# Mutating an antibody Fv against an unannotated Actinomycetota protein

The target is an unannotated protein from Actinomycetota, or possibly one domain of it: MDDNGYLAITDRIKDMFIVGGFNAYPAEIENALLTHPSVAQVAVVGQPDDRLGEVGHAFVVLRTEQTVSEQELIEWSRQCMANYKVPRHVTFVDLLPLNASGKVLKYELRARTLG

The starting binder is an antibody Fv: VH: EVQLVESGGGLVQPGGSLRLSCAASGFTFSNYYMNWVRQAPGKGLEWVGEIETKSDGSTTHYAESVKGRFTISRDDSKNSLYLQMNSLKTEDTAVYYCARTDGDAETDDYPPTGLDPWGQGTTVTVSS VL: DIVMTQTPLSLSVTPGQPASISCKSSQSLVSFSGFDRLNWVLQKPGQSPQRLIYEASNRSSGVPDRFSGSGSGTDFTLKISRVEAEDVGVYYCMQNEGLPTFGQGTKLEIK

This is the structural model for those sequences.
Amino acid sequence: MDDNGYLAITDRIKDMFIVGGFNAYPAEIENALLTHPSVAQVAVVGQPDDRLGEVGHAFVVLRTEQTVSEQELIEWSRQCMANYKVPRHVTFVDLLPLNASGKVLKYELRARTLG
Amino acid sequence: EVQLVESGGGLVQPGGSLRLSCAASGFTFSNYYMNWVRQAPGKGLEWVGEIETKSDGSTTHYAESVKGRFTISRDDSKNSLYLQMNSLKTEDTAVYYCARTDGDAETDDYPPTGLDPWGQGTTVTVSS
Amino acid sequence: DIVMTQTPLSLSVTPGQPASISCKSSQSLVSFSGFDRLNWVLQKPGQSPQRLIYEASNRSSGVPDRFSGSGSGTDFTLKISRVEAEDVGVYYCMQNEGLPTFGQGTKLEIK
């Protein structure tokens, strides 16, 4: 497939990561997490994991005056998505790193998971 | 060898139009953000604008000095970057360079590391 | 826009002597991931610009080790330990934390 095709094999690596042999799609996980009443913004990236190859890491901006713990959000996620899609890590941030177009800079998020 | 070669410069009168091209080779052009940078005679470098990859929407960003007058486009099938310059002013007289944002935008690796490589430049003179 | 200020704007150096160029930004260049988004670019006479240093201190491939970058946040320095004739040109700092902007340039000449 070429520049205009769906499912091109070279289509963006940042649109998918692999958890124990299963394809995980950040957009799907992000959309589910956005349904949580405390979540204002979220971005999900894959993070290296010794056992599974990769696991999900969610960077979350909470709505004003809202609180939820990492553990609470992970447990909530287990109720609404398959186990391999559930983020194994959640980091709460004041704001997501954006480019001038307002697009999340996922390479900034991934670099933070390695540090 | 990674190369960028600009063309299309020349003499044009104020209010005129000119289209610059940049031919890329030696890398997967469609994976990289591309930039135009200019240098007026005897002056420093000024970033003109960028274009993102097709997978990121081919979104463009411009310096305020050229916004509304200049349009950046790309043709990935020809490995080519373009700058359409309209309503040209004498202040637009410069050598125009294309430059690659050094970081494959389709990978999960580290953030882009500036502009590398640069082309040889093409000269635009806006004079009556 | 992030304003980049270089000092000095001109530098005349005897071959073999060190040189130092300062670059200051109007706001922090530290990215979300903790990297300083500061680059040094050299334009030799009659040539196009070429990247020397990225992320404040990393030399690009082929750049001699007499060039070193340092600093963090808003204050950055390029040092040349022993200036050679081939080092003449204009040195620019450039930030890429936001939309790219350049310092005014520092012209290095040989005495």
């Amino acid at each position: 497939m070429d520049d205009n095709g769906y499912l091109a094999i070279t289509d963006r690596i940042k649109d998918m990561f692999i958890v124990g042999g299963f394809n995980a799609y950040p957009a799907e996980i992000e959309n589910a997490l956005l349904t949580h009443p405390s979540v204002a913004q979220v971005a999900v990236v894959g993070q290296p994991d010794d056992r599974l190859g990769e696991v999900g890491h969610a960077f979350v901006v909470l709505r004003t005056e809202q609180t939820v713990s990492e553990q609470e959000l992970i447990e909530w996620s287990r109720q609404c998505m398959a186990n391999y899609k559930v983020p194994r890590h959640v980091t709460f941030v004041d704001l997501l790193p954006l480019n001038a177009s307002g697009k999340v800079l996922k390479y900034e998020l991934r670099a933070r998971t390695l540090g | 060898e990674v190369q960028l070669v600009e063309s299309g410069g020349g003499l044009v009168q104020p209010g005129g139009s000119l289209r610059l091209s940049c031919a890329a080779s030696g890398f997967t052009f469609s994976n990289y953000y591309m930039n135009w940078v200019r240098q007026a005679p005897g002056k420093g470098l000024e970033w003109v604008g960028e274009i993102e990859t097709k997978s990121d929407g081919s979104t463009t960003h411009y310096a305020e000095s050229v916004k509304g007058r200049f349009t950046i486009s790309r043709d990935d099938s020809k490995n080519s970057l373009y700058l359409q310059m309209n309503s040209l002013k004498t202040e637009d007289t410069a050598v125009y360079y294309c430059a690659r944002t050094d970081g494959d935008a389709e990978t999960d690796d580290y953030p882009p590391t500036g502009l590398d490589p640069w082309g040889q430049g093409t000269t635009v003179t806006v004079s009556s | 826009d992030i304003v980049m200020t270089q000092t000095p704007l001109s530098l005349s150096v005897t071959p073999g002597q060190p040189a130092s160029i300062s670059c200051k930004s109007s706001q922090s260049l530290v990215s979300f991931s903790g990297f300083d988004r500061l680059n040094w670019v050299l334009q030799k006479p009659g040539q196009s610009p070429q990247r020397l240093i990225y992320e404040a201190s990393n030399r690009s491939s082929g750049v001699p080790d007499r060039f070193s970058g340092s600093g963090s946040g808003t204050d950055f320095t390029l040092k040349i330990s022993r200036v050679e004739a081939e080092d003449v040109g204009v040195y620019y700092c450039m930030q890429n934390e936001g939309l790219p902007t350049f310092g005014q340039g520092t012209k290095l000449e040989i005495k």

HC and LC mark the binder's heavy and light chains, and residues are numbered sequentially along each chain. Every structure and binding change here is computed from a model of the interface, and none is measured.

## The site

The modelled site includes a target helix running from Y107 to R112. LC F32, in CDR-L1, lies against target F59, V93, P97, E108, L109 and R112. Its neighbours LC S31 and LC S33 hydrogen-bond to target E108, while HC P111 and HC P112, in CDR-H3, rest on target Y107.

The target's loops offer a more polar surface. HC E52 hydrogen-bonds to target N99 and S101, HC H61 meets target A100 and S101, and HC D56 forms a salt bridge with target K14. Each step mutates the running best, initially the starting design, and is compared with it.

## Step 1: HC T59K + HC P111S + LC S33R

With these mutations in place, the binder is predicted to fall far short of the running best. Beforehand, HC T59 only grazes target S101, HC P111 rests on target Y107, and LC S33 hydrogen-bonds to target E108 while touching target A111. The variant has no reliable modelled pose, so its contacts are unknown and the loss cannot be assigned to one mutation. None is kept.

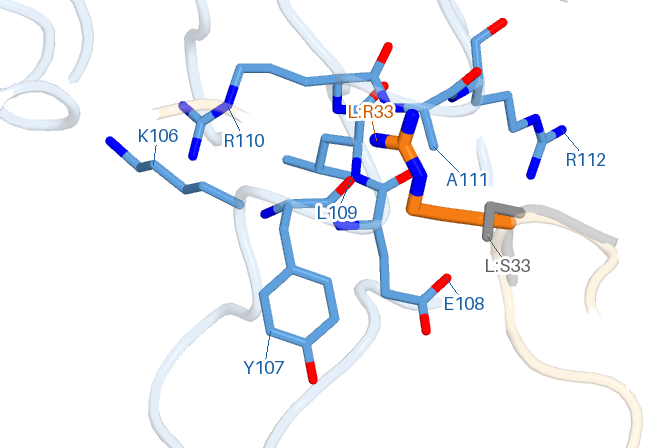
LC S33R overlaid on the earlier pose near target E108, A111 and R112, with the old side chain gray, the new one orange and target residues blue. Each close-up shows one of several predicted models, with close polar atoms joined by dashes; the text follows the consensus of the predictions, so the two can differ.

## Step 2: HC D56W + HC E106M + LC L99Y

Predicted affinity for this variant goes down sharply. HC D56, in CDR-H2, normally pairs with target K14 and lies against target K103, whereas HC E106 and LC L99 make only glancing contact. Removing two acidic side chains near target K14 may be costly, as may the added bulk, but the model cannot place the variant well enough to say. The starting design stays.

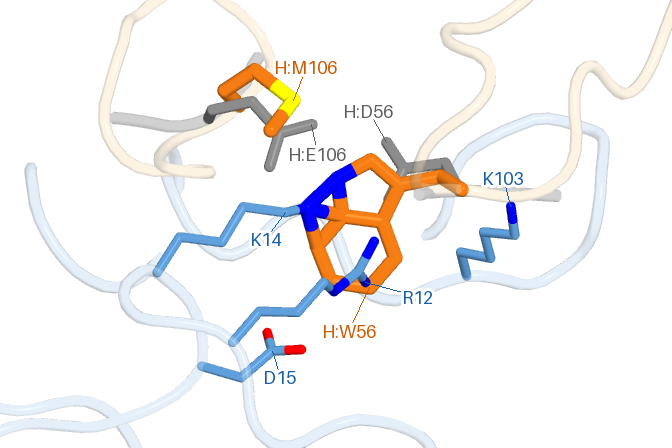
HC D56W + HC E106M with target R12, K14, D15 and K103.

## Step 3: LC F32L

The expected effect of LC F32L is that binding gets much weaker. The phenylalanine occupies a largely hydrophobic patch built around target F59, V93, P97 and L109, and no dependable pose emerges with leucine. Leucine is also hydrophobic, but smaller and branched, which suggests that the size and flat shape of the ring matter. The mutation is dropped.

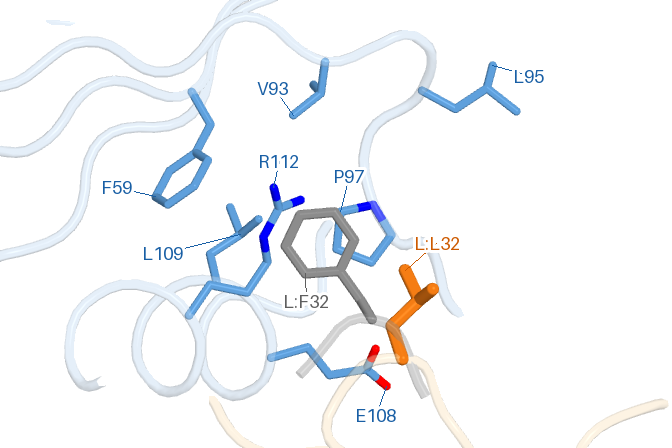
LC F32L among target F59, V93, P97, L109 and R112.

## Step 4: LC S33Y

With LC S33Y in place, the modelled binder appears to underperform the running best by a wide margin. The serine sits close against the helix, hydrogen-bonding to target E108 through both backbone and side chain. Tyrosine retains a hydroxyl but holds it much farther out, on a ring that may not fit. Its placement is uncertain, and serine stays.

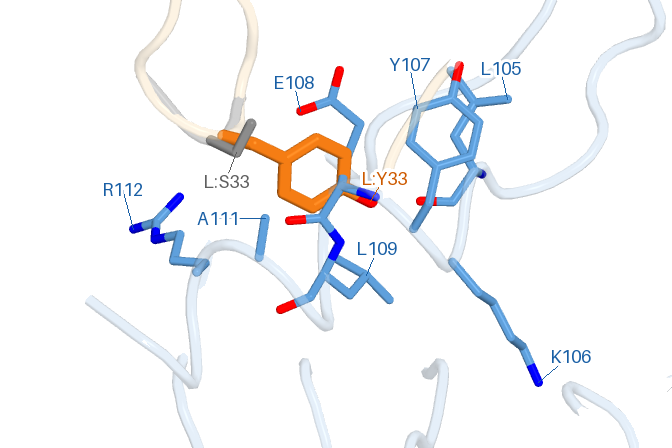
LC S33Y overlaid on the earlier pose beside target E108, A111 and R112.

## Step 5: HC D56W + HC P111W + LC F32L

Computed affinity for this combination drops steeply. It replaces the aspartate that pairs with target K14, a proline on target Y107 and the ring in the hydrophobic patch, leaving no trustworthy pose. Because LC F32L alone produces a large predicted loss, this step says little about either tryptophan. All three are discarded.

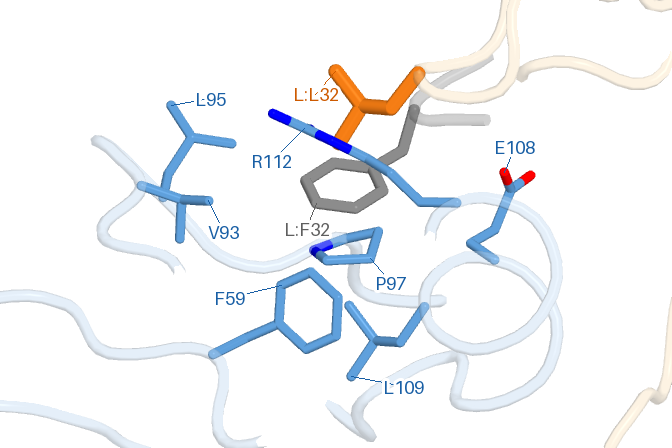
LC F32L superimposed on the earlier pose with target F59, V93, P97 and L109.

## Step 6: HC S58G + HC P112G + LC R37Y

The predicted effect of these mutations is that binding gets neither clearly stronger nor weaker. HC position 58 has no lasting target contact as serine or glycine. HC P112G gives up contact with target Y107, while LC R37Y turns a marginal contact into a hydrogen bond with target E108.

Elsewhere, HC Y33 gains a hydrogen bond to target N99, HC Y110 meets target Y107, and HC P111 meets target L105. LC E97 no longer sits near the like charge of target E108. However, HC A105 loses its backbone hydrogen bond to target K14, and LC S33 loses contact with target A111. Gains and losses plausibly cancel, and the running best is unchanged.

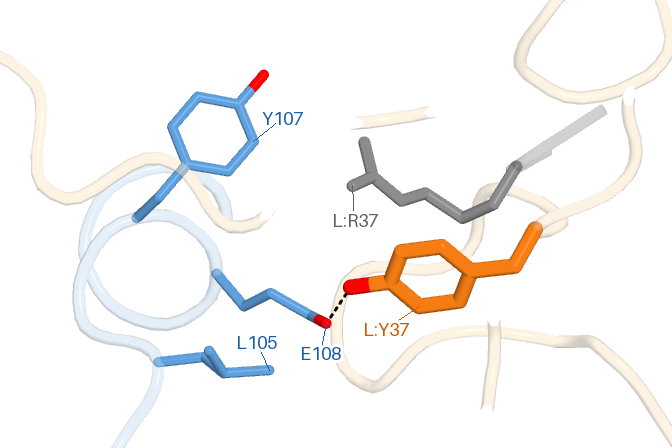
LC R37Y with target L105, Y107 and E108.

## Step 7: LC S33D

Carrying LC S33D, the binder is expected to trail far behind the running best. Aspartate would put a negative charge where the serine hydroxyl bonds to target E108, itself negative. Repulsion and the loss of a hydrogen-bond donor are reasonable explanations, although there is no reliable pose to check them against. Serine is retained.

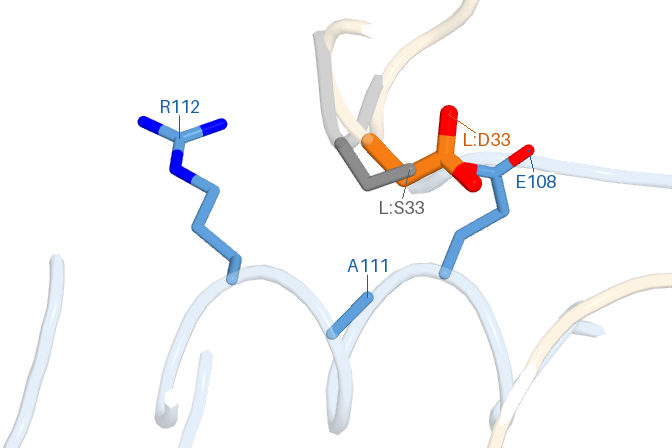
LC S33D laid onto the earlier pose next to target E108, A111 and R112.

## Step 8: LC F32Q

Predicted affinity for the LC F32Q variant falls a long way. A flexible polar amide replaces the ring that covers target V93, P97 and L109, and the model finds no convincing placement for the binder. Glutamine probably offers too little nonpolar surface for this patch. The starting design remains the running best.

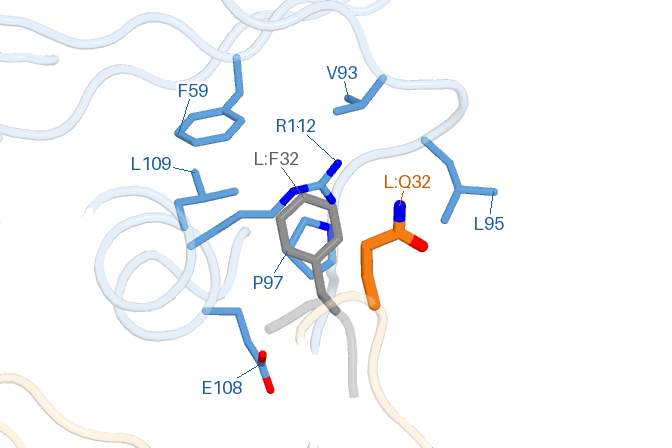
LC F32Q overlaid on the earlier pose among target F59, V93, P97 and L109.

## Step 9: HC E106Q

The modelled effect of HC E106Q is that binding gets stronger. This CDR-H3 glutamate only skims target R12, I13 and K14, whereas glutamine settles against target K14. HC D108 also gains a hydrogen bond to the backbone of target K106, though the HC A105 bond to target K14 and the LC S33 contact with target A111 disappear.

In this pose the glutamate makes no salt bridge, so a neutral side chain of similar size may be easier to bring into the interface. HC E106Q is carried forward.

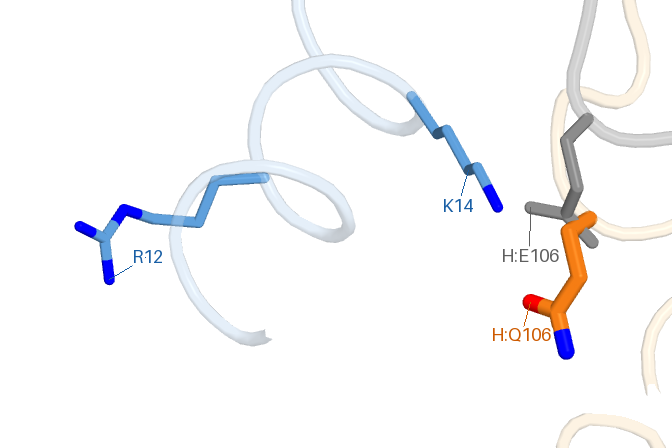
HC E106Q beside target R12 and K14.

## Step 10: LC F32Y

With LC F32Y in place, the binder is predicted to underperform the new running best. The tyrosine keeps contact with target P97, E108, L109 and R112, but leaves target V93 and touches target L95 and L96. It also hydrogen-bonds to target R112 and the backbone of target L95.

Extra hydrogen bonds need not be a net gain, since a hydroxyl must give up water to make them and may draw the ring from its preferred seat. Phenylalanine stays.

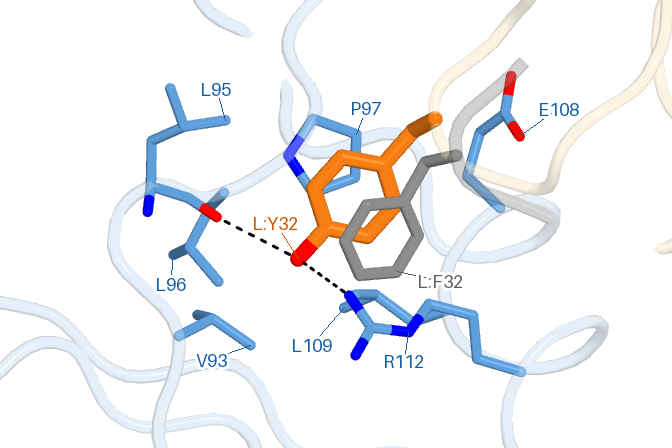
LC F32Y with target V93, L95, L96, P97 and R112.

## Step 11: LC F32L

Computed affinity for LC F32L, now on the HC E106Q background, goes down heavily. The ring that touches target V93, P97, E108, L109 and R112 is removed, and again no credible pose results. The gain in CDR-H3 does not seem to relieve the dependence on this CDR-L1 residue, so leucine is rejected.

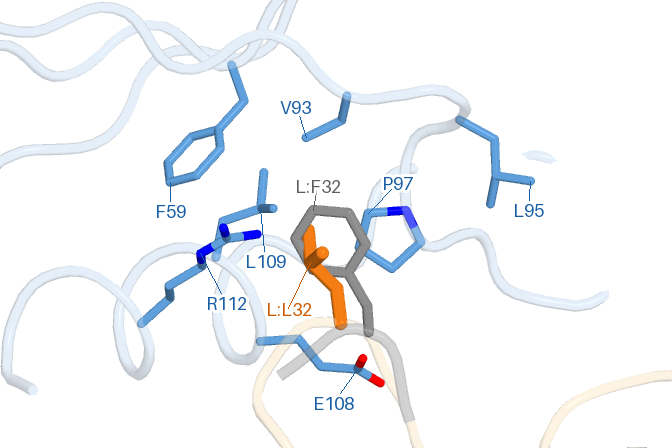
LC F32L near target V93, P97, E108, L109 and R112.

## Step 12: LC S33R

The expected effect of LC S33R, this time as a single mutation, is that binding gets far weaker. Arginine might look like a natural partner for target E108, but serine already bonds to that residue at close range, and the variant cannot be placed with confidence. Together with tyrosine and aspartate, this suggests that the position needs a small, neutral side chain. The mutation is not kept.

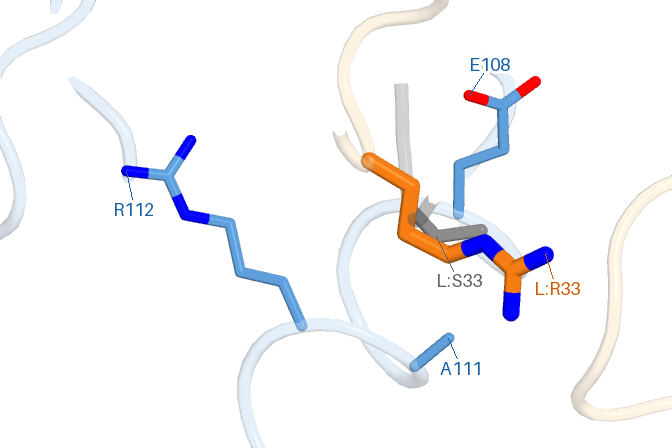
LC S33R with target E108, A111 and R112.

## Step 13: HC P111F

With HC P111F in place, the modelled binder appears to outbind the running best. Proline rests on target Y107 alone, while phenylalanine reaches across target Y107, E108 and A111. The larger ring probably helps by covering more of the helix.

The pose also shifts. HC Y110 comes onto target Y107, LC S33 regains target A111, and HC T59 hydrogen-bonds to target K103. In exchange, HC E52 loses its hydrogen bond to target S101, and HC D56 loses its packing and a salt bridge with target K103. HC P111F joins HC E106Q in the running best.

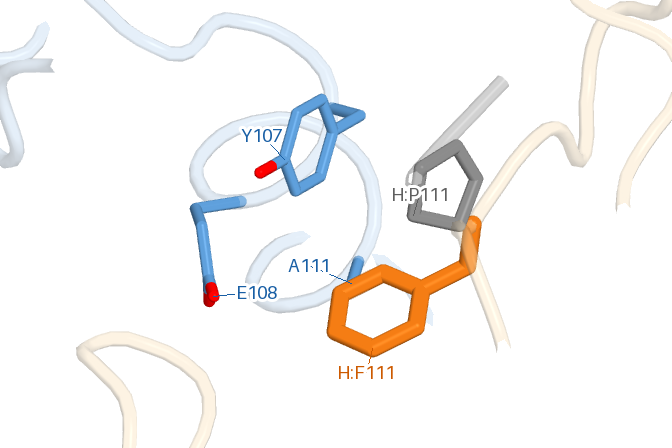
HC P111F with target Y107, E108 and A111.

## Step 14: LC F32E

Predicted affinity for the LC F32E variant plunges. In the shifted pose, LC F32 still fills the hydrophobic patch, and its backbone hydrogen-bonds to target R112. Glutamate yields no dependable pose. It would bring a charge into nonpolar surroundings close to the acidic target E108, which probably compounds the loss of the ring. The running best stands.

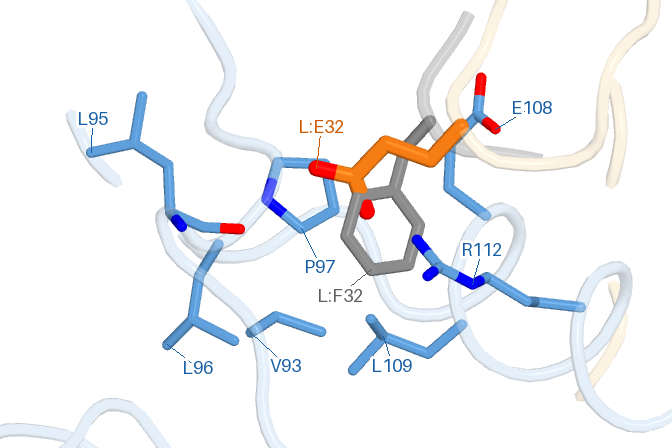
LC F32E superimposed on the earlier pose with target V93, P97, E108, L109 and R112.

## Step 15: HC Q106E + LC F35K + LC P100A

The computed effect of these mutations is that binding gets stronger. By now HC Q106 has no stable target contact, and restoring glutamate creates a salt bridge with target K14. That lysine also regains its salt bridge with HC D56 and its hydrogen bond with the HC A105 backbone, while HC T59 loses its bond to target K103. LC position 35 only brushes target A111 with either side chain, and LC position 100 makes no persistent contact.

The reversal of step 9 suggests that glutamate is useful here when the pose lets it pair with the lysine. Still, no variant separates the three mutations, so none can take the credit. All are carried forward.

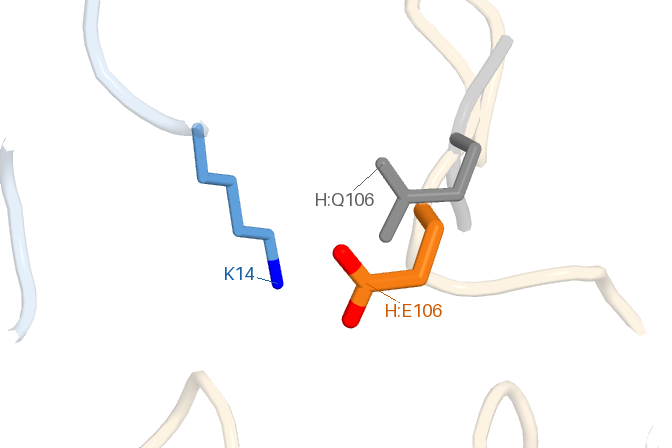
HC Q106E beside target K14.

## Step 16: LC F32L

With LC F32L on this background, the binder is predicted to lag far behind the running best. Phenylalanine still contacts target F59, V93, P97, E108, L109 and R112, and the leucine variant once more lacks a reliable pose. The added contacts on the helix and at target K14 apparently cannot substitute for the ring, and the mutation is dropped.

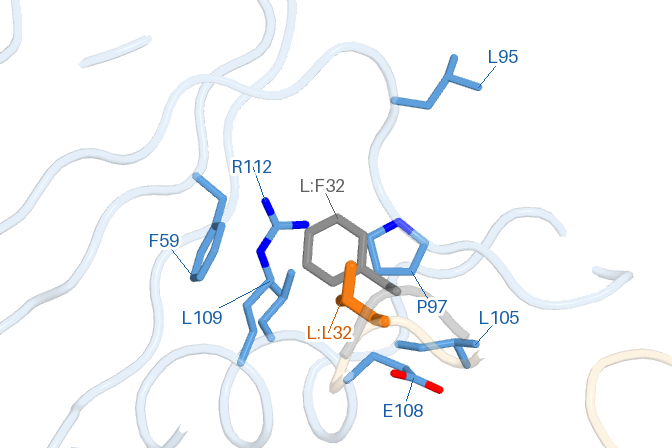
LC F32L laid onto the earlier pose among target F59, P97, L109 and R112.

## The resulting design

The overall best is the design from step 15: VH: EVQLVESGGGLVQPGGSLRLSCAASGFTFSNYYMNWVRQAPGKGLEWVGEIETKSDGSTTHYAESVKGRFTISRDDSKNSLYLQMNSLKTEDTAVYYCARTDGDAETDDYFPTGLDPWGQGTTVTVSS VL: DIVMTQTPLSLSVTPGQPASISCKSSQSLVSFSGKDRLNWVLQKPGQSPQRLIYEASNRSSGVPDRFSGSGSGTDFTLKISRVEAEDVGVYYCMQNEGLATFGQGTKLEIK

It differs from the start by HC P111F + LC F35K + LC P100A, since HC position 106 has returned to glutamate. It is predicted to bind far better than the starting design, and its interface is modelled with confidence.

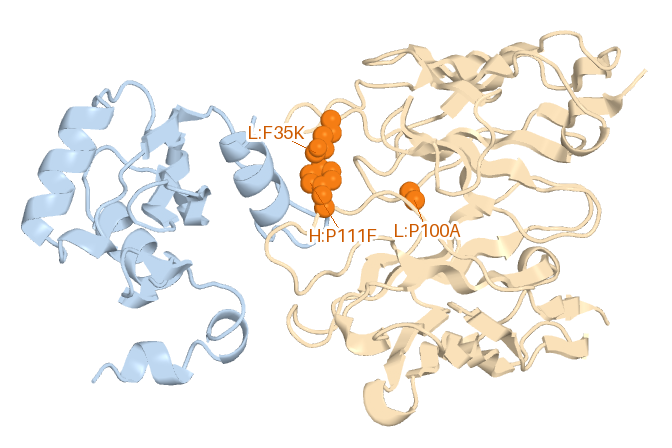
The whole final complex, with the target pale blue, the binder pale orange and the side chains that differ from the start as orange spheres.

## What this target wants from a binder

The predictions favor phenylalanine at LC 32, seated against target F59, V93, P97 and L109. Tyrosine is expected to weaken binding, and leucine, glutamine or glutamate to weaken it greatly. At LC 33 they favor a small, neutral serine bonded to target E108, so bulky or charged replacements are best avoided. LC S31 and LC R37 also engage that glutamate in the final model.

On the helix, the predictions prefer phenylalanine to proline at HC 111, flanked by HC Y110 and HC P112 on target Y107. At the loops, the best model uses polar partners: HC E52 for target N99 and K103, HC H61 for target S101, and the acidic HC D56 and HC E106 for target K14. Support for these is less direct, and the preference at HC 106 seems to depend on whether the pose allows a salt bridge.